Shaping a minibinder for a Raf kinase inhibitor-like protein

A phenylalanine on a strand, surrounded by loops rich in acidic residues and prolines, marks this site on a YbhB/YbcL family Raf kinase inhibitor-like protein from Halobacteriales. The binder is a helical miniprotein of 79 residues. All structures here are computed, and each effect on binding is a prediction from the modelled interface, not a measurement.

Target sequence: MPSRRALIATFGSAVTALVAGCADDDADSGDADATDDGNDSNSDAGGGSLQIVSDAFEAGGEFPERHTCDGADESPPLSIEGSPDDAEALALVLDDPDAGEEPFVHWLLWNVPADSGEIPGGLPQSETVEELDGARQGTNDFGEVGYRGPCPPEGDDAHTYRFRAYALASPLGVEAGAETDPVLSAIEDRMLTSAQTSADYER

Starting binder: QFPSPVLNITYDELMAENLGATIHDFFEYNRIVRKAKRTMRALARAGGKSKKLKKLLKKLRKELKKLFKKLARKKRAAQ

Computed backbone of the complex, before any changes:
Amino acid sequence: MPSRRALIATFGSAVTALVAGCADDDADSGDADATDDGNDSNSDAGGGSLQIVSDAFEAGGEFPERHTCDGADESPPLSIEGSPDDAEALALVLDDPDAGEEPFVHWLLWNVPADSGEIPGGLPQSETVEELDGARQGTNDFGEVGYRGPCPPEGDDAHTYRFRAYALASPLGVEAGAETDPVLSAIEDRMLTSAQTSADYER
Amino acid sequence: QFPSPVLNITYDELMAENLGATIHDFFEYNRIVRKAKRTMRALARAGGKSKKLKKLLKKLRKELKKLFKKLARKKRAAQ
Repeated sequence: MPSRRALIATFGSAVTALVAGCADDDADSGDADATDDGNDSNSDAGGGSLQIVSDAFEAGGEFPERHTCDGADESPPLSIEGSPDDAEALALVLDDPDAGEEPFVHWLLWNVPADSGEIPGGLPQSETVEELDGARQGTNDFGEVGYRGPCPPEGDDAHTYRFRAYALASPLGVEAGAETDPVLSAIEDRMLTSAQTSADYER
Repeated sequence: QFPSPVLNITYDELMAENLGATIHDFFEYNRIVRKAKRTMRALARAGGKSKKLKKLLKKLRKELKKLFKKLARKKRAAQ
């Protein structure tokens, strides 16, 4: 357990010995958030129009304190509806695009069964969610597995938190507990369509 | 040398070890570390042979060092 004291002193060393990872040296690659091209909850075509809602909040409304660091910090319930017939799984990402240059990820959940779409509130902070047929959770940007709710700086204007749902052509192979970037890359490789909702929170 | 711990500090650990740090400081830490991890993965796929990616890692190392110097100043000021 010597790692804590080495926090500052160990930064300056061997970088090249690590990792398989994704390349992103194309700075002109679009915004990853460009999937927000229509939060349309109405569909006449009989499916294929993905939507995500919660009984806990209205789209664009206030994030309930129960689901934040000022309350129980529990995940909210969500319903993902309208998946395409060829979707085999769903993924869900909660992030805070107001955190800085990069969205700060609060929750990574994937391989939810596409035919259910009901995600109960208060999920455990575990790599595998039995209630959702073994759906997986990742390590969020706080460094913890599962959900950690809004906790914006006191004095900031309200932050807008985005729940993004993805319908996937096939389950992701990414290991449970994986970090943000590997999970997001796997979603991009397999997504059929996406939808989002949002809520604001300030302290 | 970059052992895993310096790139895998949790929010709670960073705040506990750095009196005076704020969540904004952790947002900056997270941005730098995510970009560093992405860059290291890209460099590994290139067989370690990219001057561009090596230069980017060197820049990110400097950014992280600067952040920890800022945190050290905040810690001293908070004592």

The strand residue is the target's Phe104, which faces the binder's second helix. Each mutant is built on and compared with the template, the best design so far. Mutations always refer to the binder.

What does K37R, on the second helix, do to the starting design?

Result: It is expected to hurt binding badly. The binder's Lys37 forms a salt bridge with the target's Glu179, and arginine forms the same bridge, although the pose shifts. These contacts do not explain so large a loss, and lysine stays.

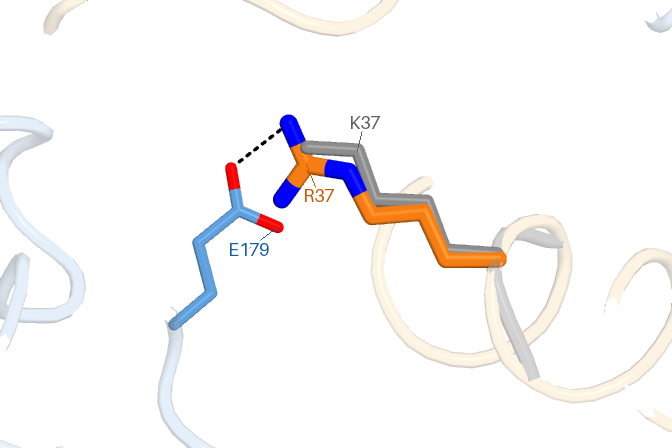
K37R beside the target's Glu179, with the old side chain gray, the new one orange and target residues blue. In every panel, a dashed line is a polar contact in that particular model; the discussion ignores those that don't recur across predictions.

How does T10S, in the loop before the first helix, fare?

Result: The mutation is expected to hurt a great deal. The binder's Thr10 rests against the target's Gly143, whereas the serine mutant cannot be placed reliably on the target. Serine keeps the hydroxyl but lacks the methyl group, which may fill space beside the glycine or steady the binder's loop.

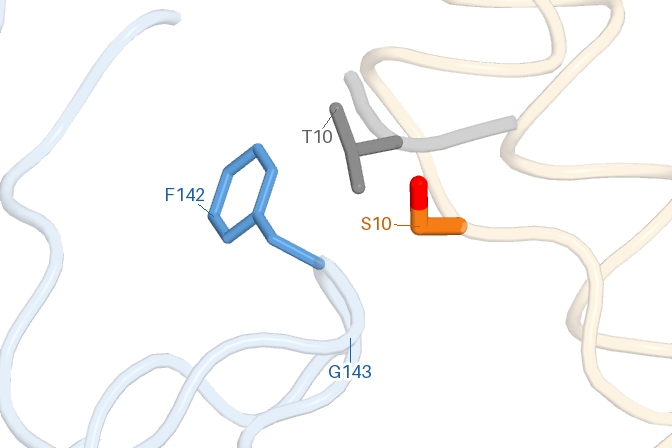
T10S near the target's Phe142 and Gly143.

What happens with F27M, on the second helix?

Result: Little change is expected, and the template keeps phenylalanine. The binder's Phe27 lies against the target's Ala99 and Phe104, and methionine reaches both in a shifted pose. This patch seems to accept a flexible nonpolar chain as readily as a ring.

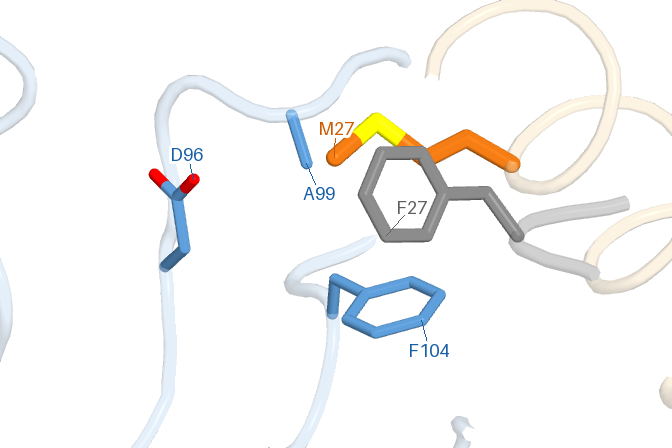
F27M with the target's Asp96, Ala99 and Phe104.

What about R38K, further along that helix?

Result: This swap is expected to hurt severely. The binder's Arg38 forms salt bridges with the target's Glu102 and Asp181 and also leans on the latter. Lysine preserves the charge, yet the mutant has no dependable pose from which to read a cause. Positive charge alone is evidently not enough here.

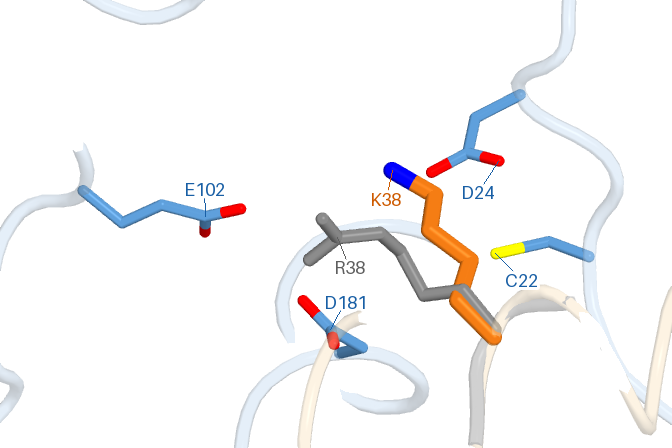
R38K with the target's Glu102 and Asp181.

How does I9M, in the binder's opening loop, compare?

Result: I9M is expected to help, and the mutant becomes the template. The binder's Ile9 touches Leu7 near the target's N-terminus, while methionine has no consistent partner. The pose shifts, adding contacts from the binder's Phe27 to the target's Pro153 and from the binder's Arg34 to the target's Glu102. The benefit may therefore be indirect, coming from how the second helix settles.

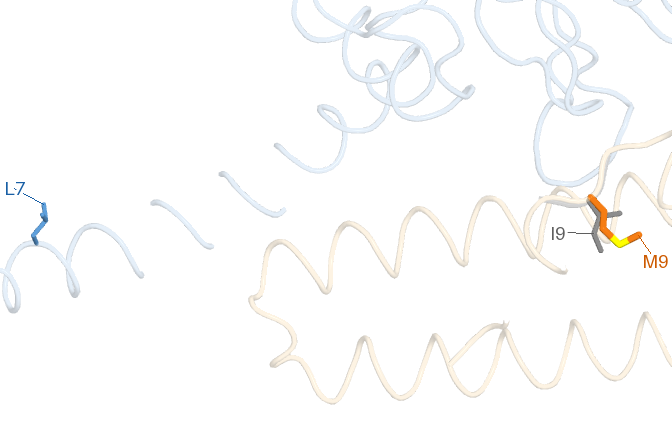
I9M and the target's Leu7.

What comes of T10W+N30R, in the opening loop and the second helix?

Result: Together they are expected to hurt considerably. Where threonine touches only the target's Gly143, tryptophan also reaches Thr139, Asp141, Phe142 and Glu179. Arginine at position 30 stays against the target's Phe104 and trades asparagine's hydrogen bond to Asp141 for a salt bridge. But the pose moves, breaking the bridge from the binder's Asp12 to the target's Arg148 and the packing of the binder's Arg34 on the target's Glu102. Extra bulk may push the binder out of place, though neither mutation can be singled out.

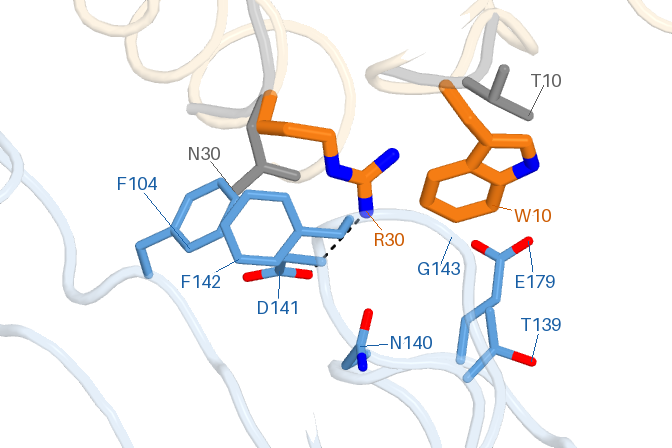
T10W+N30R with the target's Phe104, Thr139, Asp141, Phe142, Gly143 and Glu179.

What is the effect of D12W+R41E, one on each of the first two helices?

Result: The pair is expected to hurt greatly, and no trustworthy pose emerges. In the template, Asp12 pairs with the target's Arg148 despite the like charge of nearby Glu144, and the binder's Arg41 rests on the target's Pro182. Tryptophan cannot form that salt bridge, and glutamate brings negative charge toward the target's acidic Glu179 and Asp181. Either could be responsible.

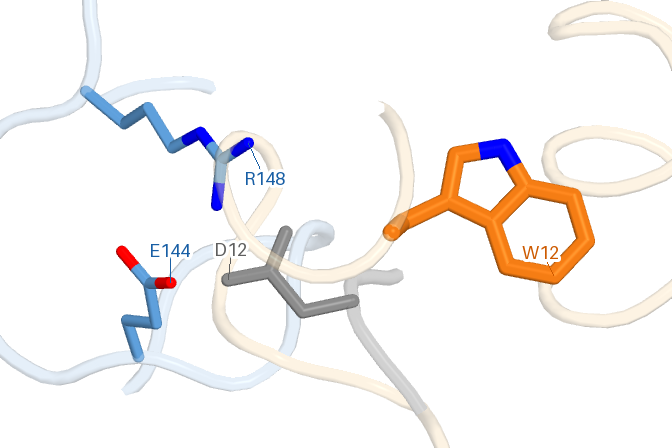
D12W with the target's Glu144 and Arg148.

How does H24K+F27Y, both on the second helix, turn out?

Result: This combination is expected to help, and both mutations join I9M in the template. Lysine keeps histidine's contact with the target's Pro153 and adds a salt bridge to Asp156, as suits a long chain with a charged tip. Tyrosine covers the target's Ala99, Phe104 and Pro153, just as phenylalanine does. As the pose adjusts, the binder's Tyr11 also meets the target's Arg148. The gain belongs to the pair, since neither mutation is tested alone.

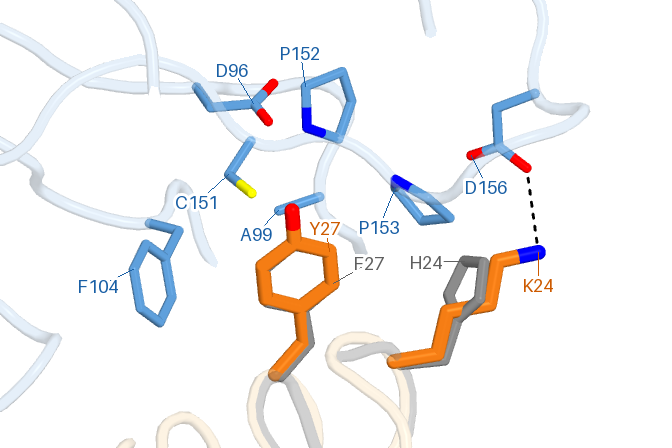
H24K+F27Y with the target's Ala99, Phe104, Pro153 and Asp156.

What does T10K+F26H do?

Result: Expect it to hurt binding heavily. The template's Thr10 sits on the target's Gly143, and its Phe26, on the second helix, nestles against the target's Phe104 and Phe142. The mutant's placement is too uncertain to give contacts. A smaller, more polar ring may suit those two phenylalanines poorly, but the loss of threonine could be enough by itself.

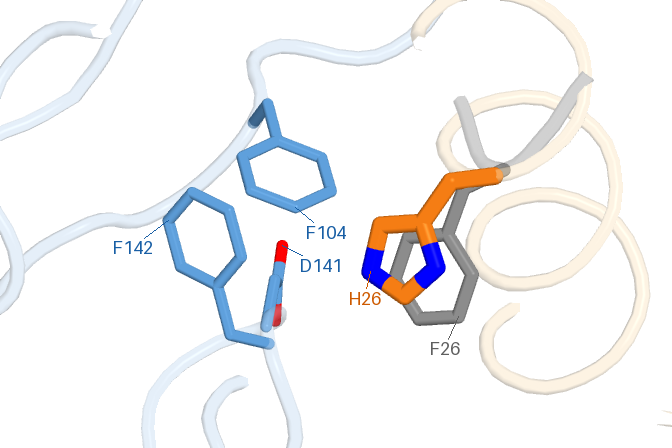
F26H with the target's Phe104, Asp141 and Phe142.

And what of N30K?

Result: It is expected to hurt. Like the binder's Asn30, lysine touches the target's Phe104 and Asp141, but the hydrogen bond to Asp141 disappears. In the shifted pose the binder's Arg41 gains a salt bridge to the target's Asp181, while the binder's Arg31 and Arg34 stop packing on the target's Glu102, and Arg34 also leaves the target's Thr180. Taken with the earlier arginine, this suggests that a compact amide fits better here than a long basic chain.

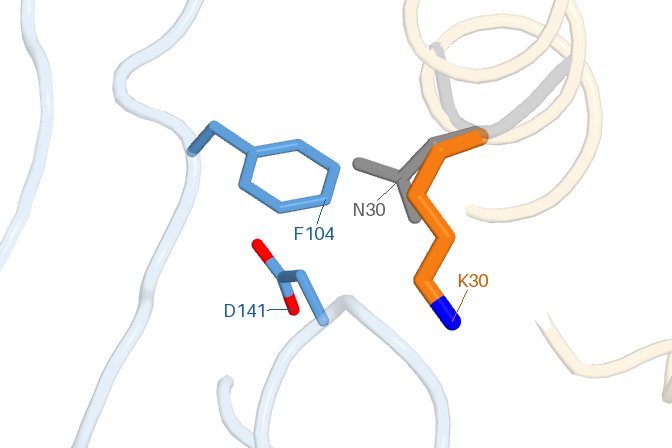
N30K beside the target's Phe104 and Asp141.

Where does D12Q+F26E lead?

Result: These mutations are expected to hurt sharply, leaving the pose unresolved. Glutamine removes the charge that the binder's Asp12 offers the target's Arg148. Glutamate replaces the ring lying against the target's Phe104 and Phe142 with an acid, close to the target's Asp141. Both are plausible costs, and their shares cannot be separated.

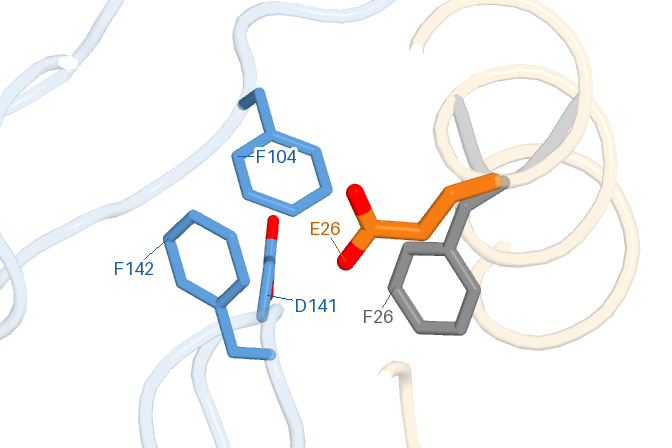
F26E with the target's Phe104, Asp141 and Phe142.

What follows from N8H, in the opening loop?

Result: The expected effect is about neutral, so asparagine remains. Both side chains only graze the target's Glu179, although the pose shifts. Position 8 appears to lie at the rim of the interface, where this exchange matters little.

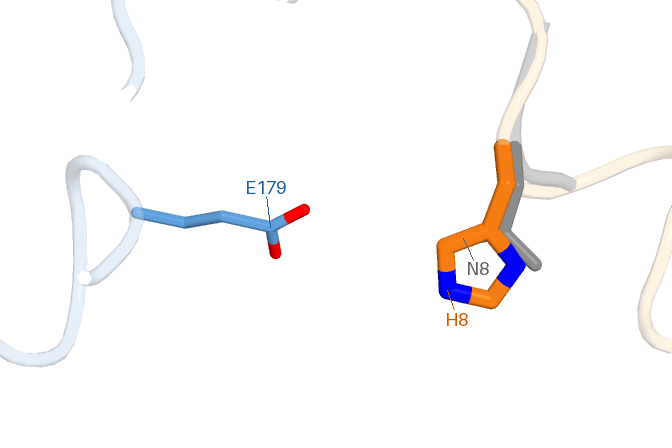
N8H near the target's Glu179.

How does T10S+D12M perform?

Result: The mutant is expected to hurt binding substantially, and it adopts a different pose. Serine touches the target's Glu144 instead of Gly143. Methionine lies against the target's Phe142, giving up aspartate's bridge to Arg148 along with its awkward closeness to Glu144. Because T10S is already costly alone in the starting design, this says little about methionine itself.

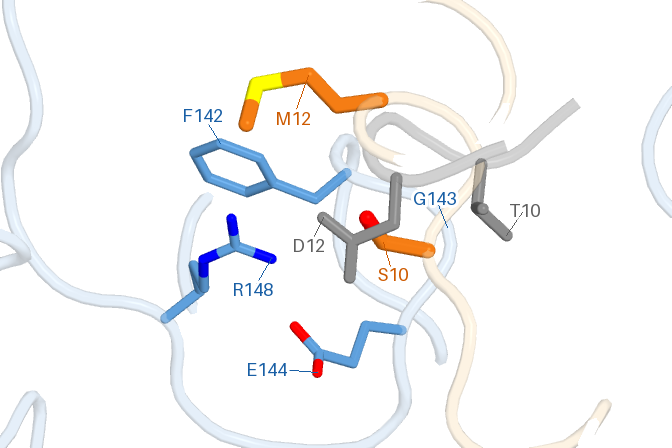
T10S+D12M with the target's Phe142, Gly143, Glu144 and Arg148.

What happens with K24T+R38N?

Result: It is expected neither to help nor to hurt appreciably, and the template stands. Threonine loses lysine's bridge to the target's Asp156 and only brushes Pro153. Asparagine gives up arginine's two salt bridges but still touches the target's Asp181, now with a hydrogen bond. The pose shifts, the binder's Arg41 gains a bridge to the target's Glu179, and the binder's Arg34 no longer packs on the target's Glu102. The new bonds may compensate. At least in this combination, neither position needs a positive charge, which leaves the cost of R38K unexplained.

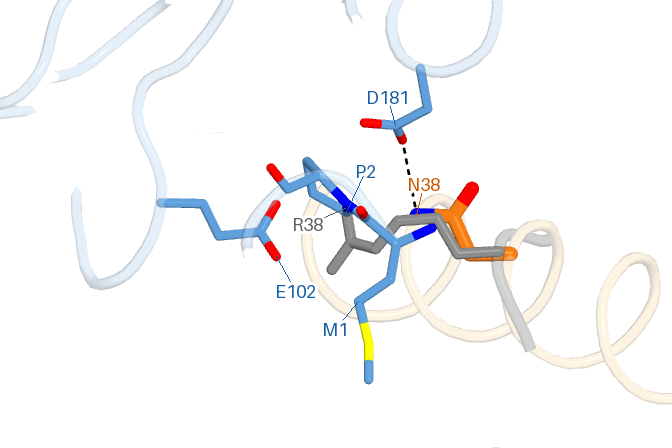
R38N with the target's Glu102 and Asp181.

What does Y27W bring?

Result: No real difference is expected, and tyrosine stays. Tryptophan keeps the contacts with the target's Ala99, Phe104 and Pro153 and extends to His159. With the accompanying shift, the binder's Arg34 stops packing on the target's Glu102. The patch seems to have room for the larger ring without rewarding it.

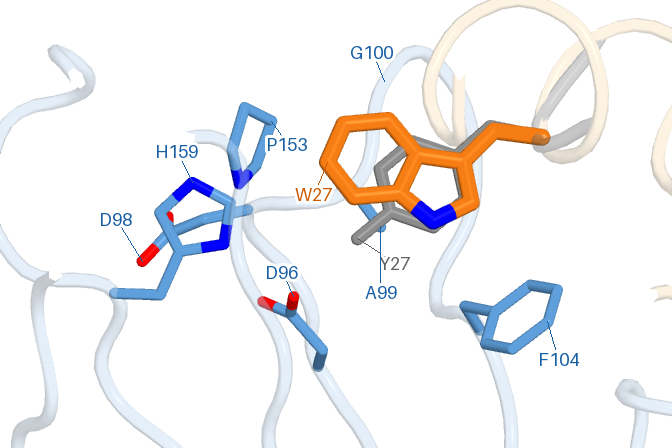
Y27W with the target's Ala99, Phe104, Pro153 and His159.

The best design overall carries I9M+H24K+F27Y. It is predicted to bind far better than the starting design, and its interface is modelled with confidence.

Final binder: QFPSPVLNMTYDELMAENLGATIKDFYEYNRIVRKAKRTMRALARAGGKSKKLKKLLKKLRKELKKLFKKLARKKRAAQ

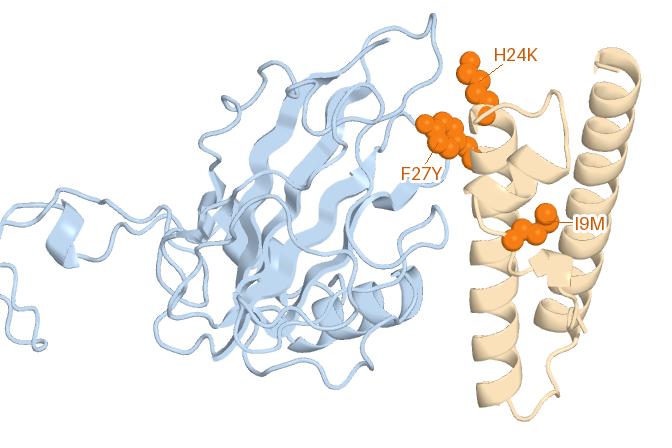
The final complex, with the target pale blue, the binder pale orange and the side chains that differ from the start as orange spheres.

For this target, the predictions favor a helix with a nonpolar face over Phe104, Phe142, Ala99 and Pro153. The binder's Phe26 meets both phenylalanines and is best left alone, although its polar replacements appear only in double mutants. Position 27 accepts phenylalanine, methionine, tyrosine or tryptophan. The binder's Ile23 and Lys24 cover the target's Pro153, with the lysine's salt bridge apparently optional.

Further along, the favored helix answers the target's acids. Asparagine at binder position 30 hydrogen bonds to Asp141, and long basic replacements fare worse. The binder's Arg34, never varied, bridges the target's Glu102, Asp141 and Asp181. Position 37 prefers lysine opposite the target's Glu179, while position 38 takes arginine, or asparagine alongside K24T, but not lysine.

At the start of the first helix, the predictions favor keeping the binder's Thr10 against the target's Gly143, its Tyr11 in a backbone hydrogen bond with the target's Phe142, and probably its Asp12 opposite the target's Arg148. Methionine is preferred to isoleucine at position 9 despite lacking a steady contact. Avoid assuming that similar side chains are interchangeable or that more contacts are better: T10S, K37R and R38K look mild, yet each is predicted to cost a great deal.